How does a nanobody grip a helix covered in charge? The site on this YlxR domain-containing protein is a helical stretch rich in glutamate and aspartate, with a methionine among them and a short strand alongside. Acidic side chains are comfortable in water, so a binder that covers them has to make up for the water it displaces.

The target sequence: MILKKVKKVPQRKCIACQDRDSKKELIRIVKNKEGKIFLDPTGRANGRGAYVCKSSECLKKAIKSKALNKAFKIDVPDEVYDNLLMELEEYEK

The starting nanobody (VHH): QLQLVESGGGLVQAGGSMRLSCAASRNIDNFIMGWHRQAPGKQRELVAKILKGTTRYADSVKGRFTISRDNTKNTVYLQMNSLKVEDTAVYYCAAFEYRENEYYWGQGTQVTVSS

This is the structural model for those sequences.
């Protein structure tokens, strides 16, 4: 008989609002090993991940606070932030 | 590889209108397409960009310029109205593939606005 191990579920929270009790779904933003930063809707891209609510409001807060700079430990250009926002706005439609 | 070819530039009087076109060598659906400009002695600056139906404009052109695209022709347009002398610059078409964090640029087209 194989004992079933209880696996610890990784905690994911929005890097902008840090609300884990929200019913909002999260979407992953990834920085890959080449340093490229992009939206990862499936969650399957290789690299370091950060999560935001599927909401342009939360990403706008992350832009204001430079939250991805902390999450990815680099200086993320403002243009990259705005390109991510444009992509999320299109994803919401 | 993505190639971009601008057209439509030239000389125009202040207050006039001009439309720039940017033909892409392949499908542009998943690119943020845009127009940048560089005036003499200045850094290249964003003018407008578009991803599908979402647009962005520099404050200096908002209300006067309109970016649009025709996916069937892989072409992006910049309609420039109420032109000012300070709009004089070389205008570059740009495509940004965000997953590659990579820009592709056209060779530019000169726009000269005379008073």
């Amino acid at each position: 008989m194989i004992l079933k191990k209880v696996k610890k579920v990784p905690q994911r929270k929005c890097i902008a609002c840090q609300d884990r009790d929200s019913k909002k779904e999260l979407i992953r933003i990834v920085k890959n090993k080449e340093g490229k930063i992009f939206l990862d809707p499936t969650g399957r891209a290789n690299g370091r991940g950060a999560y935001v609510c599927k909401s342009s409001e939360c990403l706008k807060k992350a832009i204001k606070s430079k939250a991805l700079n902390k999450a990815f430990k680099i200086d993320v250009p403002d243009e990259v932030y705005d390109n991510l926002l444009m992509e999320l706005e299109e994803y919401e439609k | 590889q993505l190639q971009l070819v601008e057209s439509g530039g030239g000389l125009v009087q202040a207050g006039g209108s001009m439309r720039l076109s940017c033909a892409a060598s392949r499908n542009i659906d998943n690119f943020i397409m845009g127009w940048h400009r560089q005036a003499p002695g200045k850094q290249r600056e964003l003018v407008a960009k578009i991803l599908k139906g979402t647009t962005r404009y520099a404050d200096s052109v908002k209300g006067r310029f309109t970016i649009s695209r025709d996916n069937t022709k892989n072409t992006v347009y910049l309609q420039m109205n109420s032109l000012k002398v300070e709009d004089t610059a070389v205008y570059y078409c740009a495509a940004f593939e965000y997953r590659e964090n990579e820009y592709y640029w056209g060779q530019g087209t000169q726009v000269t606005v005379s008073s």

None of these binders was made or tested; all structures and binding effects are predictions. Residues are numbered sequentially along each chain, without an antibody numbering scheme. The edits fall in the nanobody's binding loops, CDR1 to CDR3, and each design is built on and compared with the best so far, called the template.

## Design 1: Removing opposite charges

Q: What does K49T/E102Q do to the starting nanobody?

A: Predicted affinity is lower. In the template, the binder's Lys49 in CDR2 forms a salt bridge with target Asp82, hydrogen-bonds to Asn83 and rests against Met86, while Glu102 in CDR3 pairs with target Lys36. Neutral replacements cannot form salt bridges, which may explain the drop, but the variant has no reliable pose to inspect. Neither edit is kept.

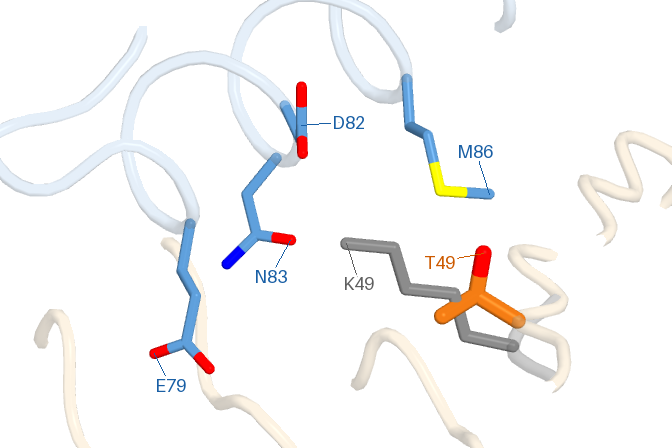
K49T near target Glu79, Asp82, Asn83 and Met86, with the old side chain in gray, the new one in orange and the target's residues in blue. These views use one predicted model apiece and draw its polar contacts as dashes; a bond that most other predictions lack is treated as absent in the text.

## Design 2: A side chain at 53

Q: How does G53T in CDR2 fare?

A: The modelled interaction gets stronger. The binder's Gly53 reaches target Glu90 only through a backbone hydrogen bond. Threonine keeps that bond and adds side-chain hydrogen bonds to Glu90 and Lys93. A hydroxyl can both donate and accept, which probably suits a spot between an acid and an amine. G53T joins the template.

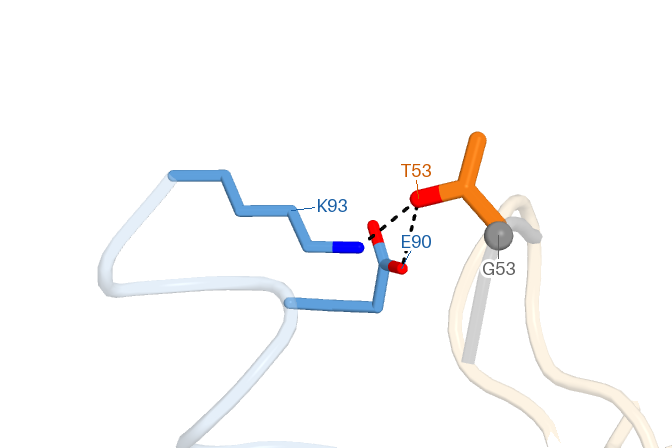
G53T beside target Glu90 and Lys93.

## Design 3: Arginine at 54

Q: What happens next door with T54R?

A: Predicted affinity is lower, so threonine stays. The binder's Thr54 nestles against target Met86, Glu89 and Glu90 and hydrogen-bonds to Glu90 and Lys93. Arginine gains a salt bridge with Glu90, but gives up those hydrogen bonds and puts positive charge near Lys93. The binder's Thr53 also loses its bonds to Glu90. The new ion pair seems a poor trade for that network.

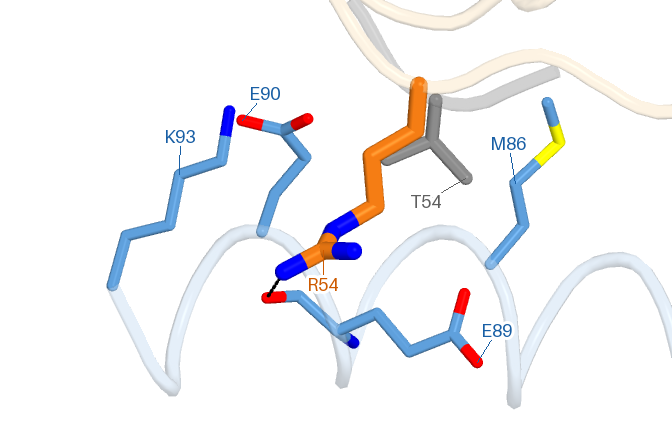
T54R among target Met86, Glu89, Glu90 and Lys93.

## Design 4: Smaller residues in CDR2

Q: What comes of K52G/T54S?

A: The modelled interaction weakens, and the template stands. The binder's Lys52 lies against target Glu90, which glycine hardly reaches. Ser54 still bonds to Glu90 but lacks threonine's packing and its bond to target Lys93, and the binder's Thr53 loses its side-chain bond to Glu90. The missing carbon atoms may help hold the polar groups in place.

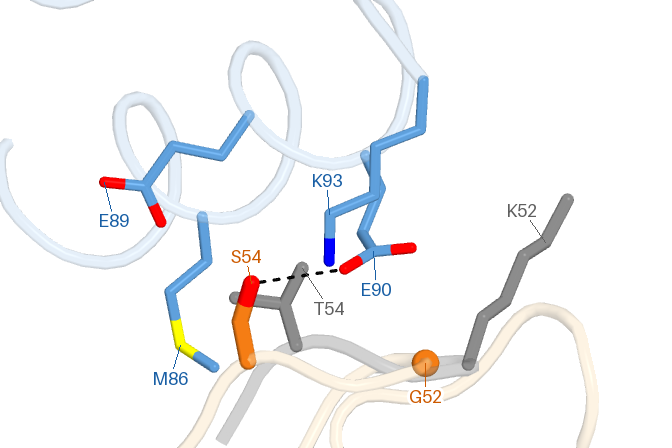
K52G/T54S with target Met86, Glu89, Glu90 and Lys93.

## Design 5: Hydrophobic residues in CDR2

Q: How does the site take K49L/T53W?

A: Predicted affinity is far lower, and both edits are dropped. No dependable pose emerges. Leucine cannot reproduce the polar bonds from binder Lys49 to target Asp82 and Asn83, and tryptophan replaces the small hydroxyl of binder Thr53 with a bulky ring. Either could be responsible.

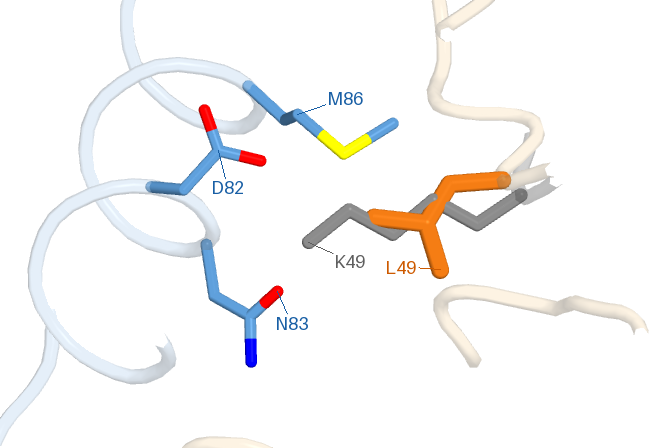
K49L laid onto the template's pose, near target Asp82, Asn83 and Met86.

## Design 6: CDR3 tyrosines

Q: What is the effect of Y98S/Y103F?

A: Predicted affinity is about the same. At binder position 98, packing against target Glu87 gives way to a hydrogen bond with it and a contact with Phe38. At 103, phenylalanine still touches target Glu79 but has no hydroxyl to bond with it. The effects may be small or may cancel, and the template keeps its tyrosines.

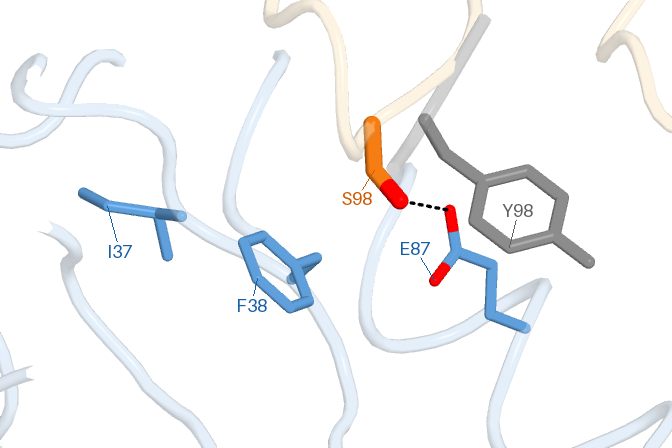
Y98S near target Ile37, Phe38 and Glu87.

## Design 7: A shorter acid

Q: Does E100D in CDR3 make a difference?

A: The modelled interaction is essentially unchanged, and the edit is not adopted. Binder residue 100 bonds to target Lys36 through its backbone in both versions, which is probably why shortening the side chain matters little.

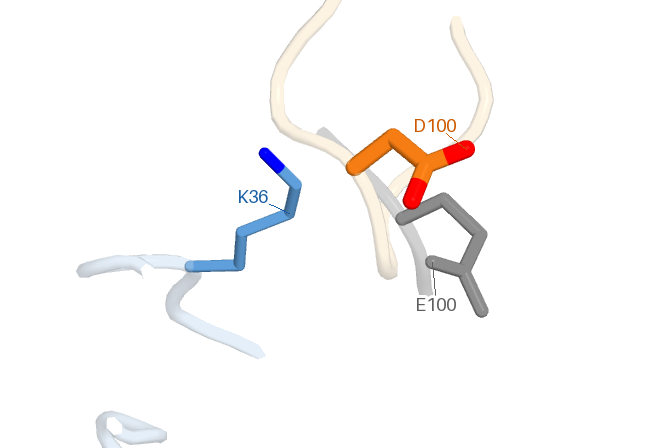
E100D beside target Lys36.

## Design 8: Histidine and glutamate in CDR2

Q: Where does L51H/T54E lead?

A: To a much weaker modelled interaction, so neither edit is kept. The binder's Leu51 normally covers target Met86, Glu87 and Glu90. The variant cannot be placed with confidence, but histidine is plausibly a poorer partner for methionine, and an acid at 54 could be repelled by target Glu89 and Glu90.

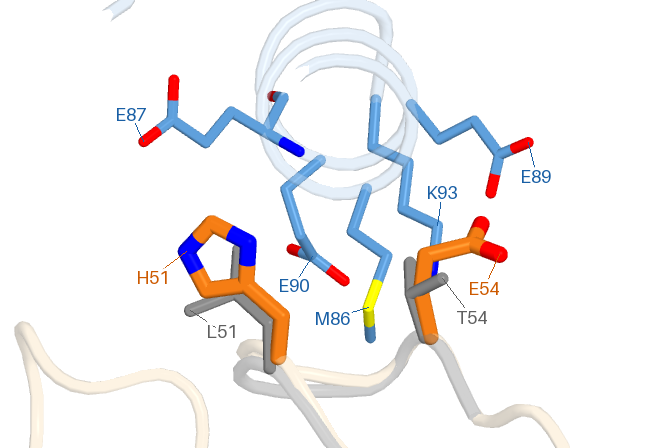
L51H/T54E laid onto the template's pose, with target Met86, Glu87, Glu89, Glu90 and Lys93.

## Design 9: Shifting the net charge

Q: What does R56L/N101D do?

A: Predicted affinity falls, and the template stays. Arg56 in the binder's CDR2 forms salt bridges with target Asp82 and Glu89; leucine only touches Asp82 and Met86. The binder's Lys49 loses its own bridge to Asp82 too. Residue 101 in CDR3 contacts target Lys36 either way, so the lost ion pairs are the likelier cause, though the edits are not separated.

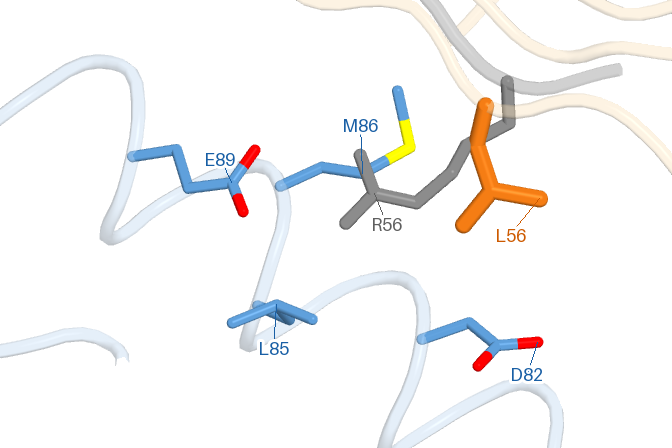
R56L near target Asp82, Leu85, Met86 and Glu89.

## Design 10: Moving a branch

Q: How does L51I compare?

A: Predicted affinity holds about level. Isoleucine covers target Met86, Glu87 and Glu90 as leucine does, suggesting that either aliphatic shape fits. The binder's Asn101 picks up packing against target Ile37 and a hydrogen bond to its backbone, with no clear benefit. Leucine is retained.

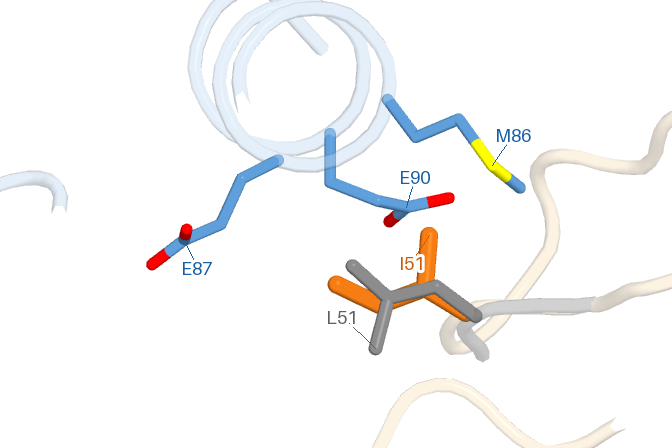
L51I against target Met86, Glu87 and Glu90.

## Design 11: Added lysines

Q: How does an acidic site respond to I32K/Y98K?

A: The modelled interaction gets weaker. The binder's Lys98 does form a salt bridge with target Glu87. But in CDR1, where Ile32 sits against target Asn83 and Met86, lysine merely grazes Asn83. Binder residues Leu51, Phe96 and Glu100 also lose contacts with target Glu90, Asn83 and Lys36, respectively. The looser fit apparently outweighs the new charge pair, and both edits are discarded.

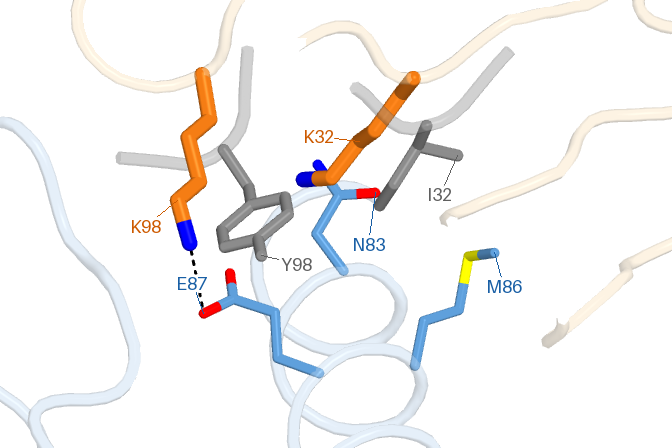
I32K/Y98K with target Asn83, Met86 and Glu87.

## Design 12: A ring and an amide

Q: What about K49Y/E100Q?

A: Predicted affinity drops sharply, leaving the template as it is. There is no trustworthy pose to explain why. Glutamine could in principle keep the backbone bond from binder residue 100 to target Lys36, whereas tyrosine at 49 cannot form a salt bridge with target Asp82, making K49Y the likelier cause.

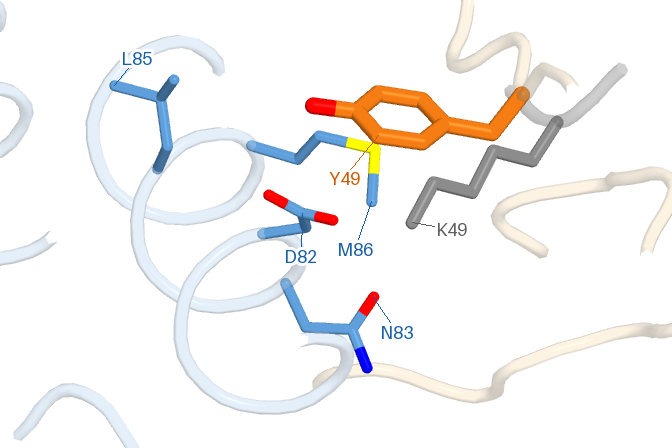
K49Y near target Asp82, Asn83, Leu85 and Met86.

## Design 13: Rearranging polarity in CDR3

Q: What follows from F96Y/E100I?

A: Predicted affinity is higher, and both edits enter the template. The binder's ring at 96 still rests on target Asn83, and residue 100 keeps its backbone bond to target Lys36. Binder Asn101 gains contacts with target Ile37, but these also appear in design 10 without a benefit. Shedding an acid near an acidic target may help; the contacts alone do not explain the gain.

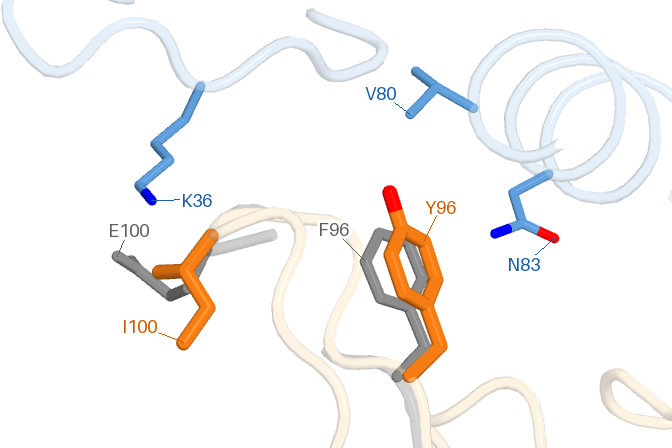
F96Y/E100I with target Lys36, Val80 and Asn83.

## Design 14: Methionine at 99

Q: How does R99M in CDR3 turn out?

A: The modelled interaction is weaker, so arginine stays. Both side chains lie against target Phe38, but with methionine the binder's Asn101 loses its hold on target Ile37. Removing a positive charge may also reduce attraction to this acidic site.

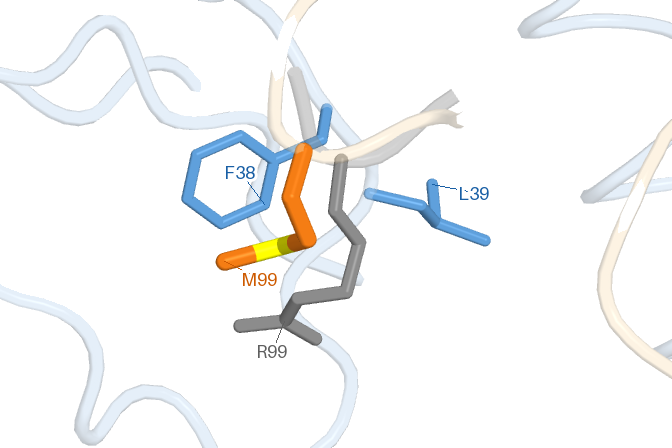
R99M beside target Phe38 and Leu39.

## Design 15: Aliphatic residues in CDR3

Q: What does Y98I/N101A bring?

A: Far higher predicted affinity, and both edits are carried forward. The binder's Ile98 touches target Glu87 as tyrosine did. Ala101 gives up target Ile37, keeps Lys36 and now meets Phe38. Meanwhile the binder's Arg99 leaves Phe38 to lie against target Pro41 and hydrogen-bond to the backbone of Leu39, and binder Thr54 gains contact with target Glu89. The smaller side chains may let CDR3 settle better along the strand, though neither edit can be credited alone.

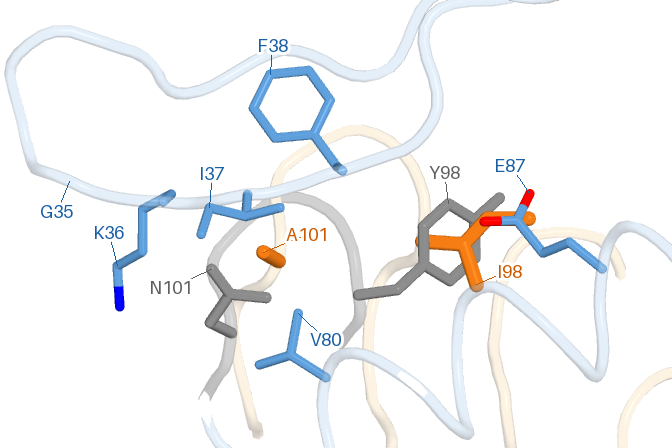
Y98I/N101A with target Lys36, Ile37, Phe38 and Glu87 among the surrounding residues.

## Design 16: Positions 99 and 100

Q: What happens with R99Y/I100E?

A: Predicted affinity goes down, and neither edit is kept. In this template, the binder's Arg99 bonds to the backbone of target Leu39 and forms a salt bridge with Glu87. Tyrosine retains only the contact with target Pro41. Binder residue 100 scarcely reaches the target in either form, which points to the lost arginine, although the restored negative charge could contribute.

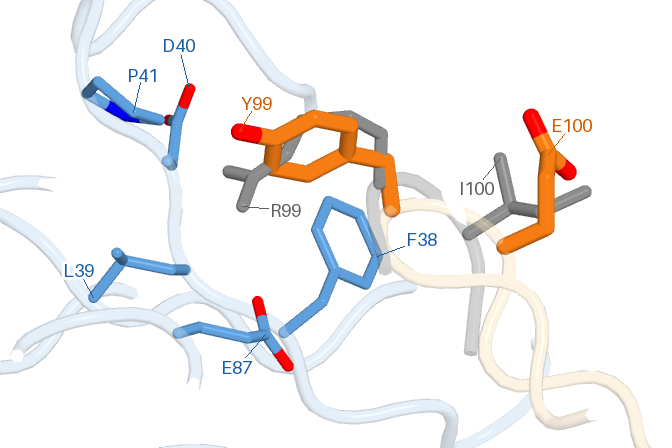
R99Y/I100E near target Phe38, Leu39, Asp40, Pro41 and Glu87.

## Design 17: A pair of histidines

Q: How does K52H/I98H perform?

A: The modelled interaction gets much weaker, and the template stands. The histidines still touch target Glu90 and Glu87, respectively. Nearby, however, binder Thr53 loses its hydrogen bonds to Glu90, and binder Thr54 loses contact with target Glu89. A disturbed CDR2 may be part of the reason, but the contacts do not fully account for so large a drop.

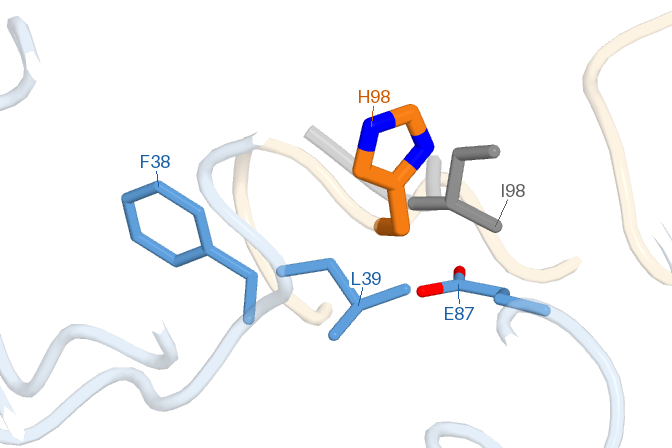
I98H near target Phe38, Leu39 and Glu87.

## Design 18: A pair of asparagines

Q: What does L51N/K52N change?

A: It lowers predicted affinity and is set aside. The binder's Asn51 bonds to the backbone of target Met86 but loses leucine's contact with Glu87. Binder Asn52 bonds to target Glu90, while its neighbour Thr53 loses bonds to Glu90 and Lys93. The new hydrogen bonds seem to come at the expense of existing ones.

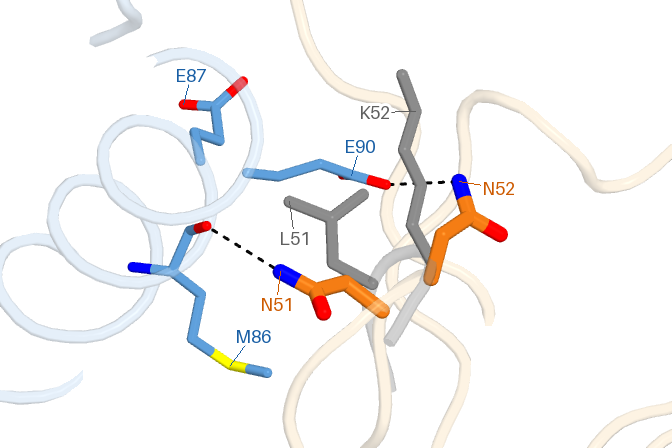
L51N/K52N with target Met86, Glu87 and Glu90.

## Design 19: Asparagine at 49

Q: What does K49N do on its own?

A: The modelled interaction weakens, so lysine stays. Asparagine still touches target Met86 but loses the salt bridge to Asp82 and the hydrogen bond to Asn83. The binder's Arg56 also lets go of Asp82. This single edit suggests that lysine's reach and charge matter, consistent with the paired edits that put threonine, leucine or tyrosine here.

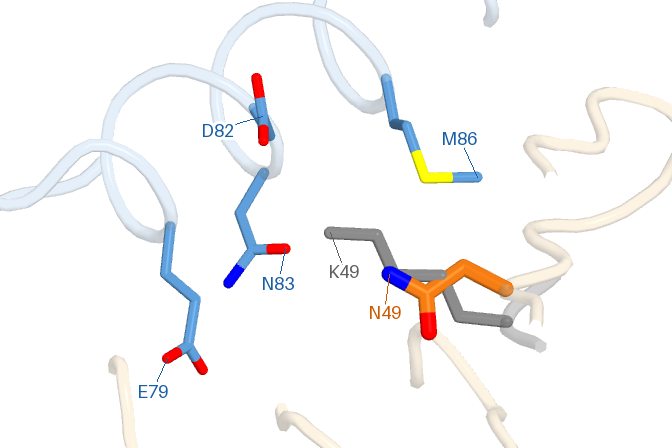
K49N near target Glu79, Asp82, Asn83 and Met86.

## What this target wants

The best overall is design 15, which carries G53T/F96Y/Y98I/E100I/N101A. Its predicted affinity is far higher than the starting nanobody's, and its interface is modelled with confidence.

Its sequence: QLQLVESGGGLVQAGGSMRLSCAASRNIDNFIMGWHRQAPGKQRELVAKILKTTTRYADSVKGRFTISRDNTKNTVYLQMNSLKVEDTAVYYCAAYEIRIAEYYWGQGTQVTVSS

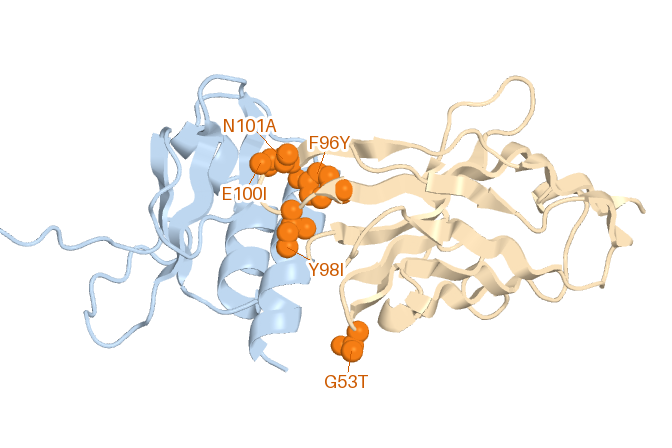
The whole final complex, with the target in pale blue, the binder in pale orange and the side chains that differ from the start as orange spheres.

The predictions favor long, positive side chains at particular places. The binder's Lys49 and Arg56 share target Asp82, with Arg56 also reaching Glu89, while binder Arg99 links target Glu87 to the backbone of Leu39. Over target Met86, they favor aliphatic cover from binder Ile32 and from leucine or isoleucine at 51. At the end of the helix, threonines at binder positions 53 and 54 supply compact hydrogen-bonding partners for target Glu90 and Lys93.

In CDR3, the favored combinations are Ile98 with Ala101, and Tyr96 with Ile100, each supported as a pair. The binder's Glu102 and Tyr103 meet target Lys36 and Glu79, though neither is edited alone.

The predictions argue against neutralizing the basic anchors, putting a charged residue at 54, or making the cover over target Met86 more polar. Even on this acidic surface, a new salt bridge or hydrogen bond tends to come with lower predicted affinity when it displaces the packing and bonds already there.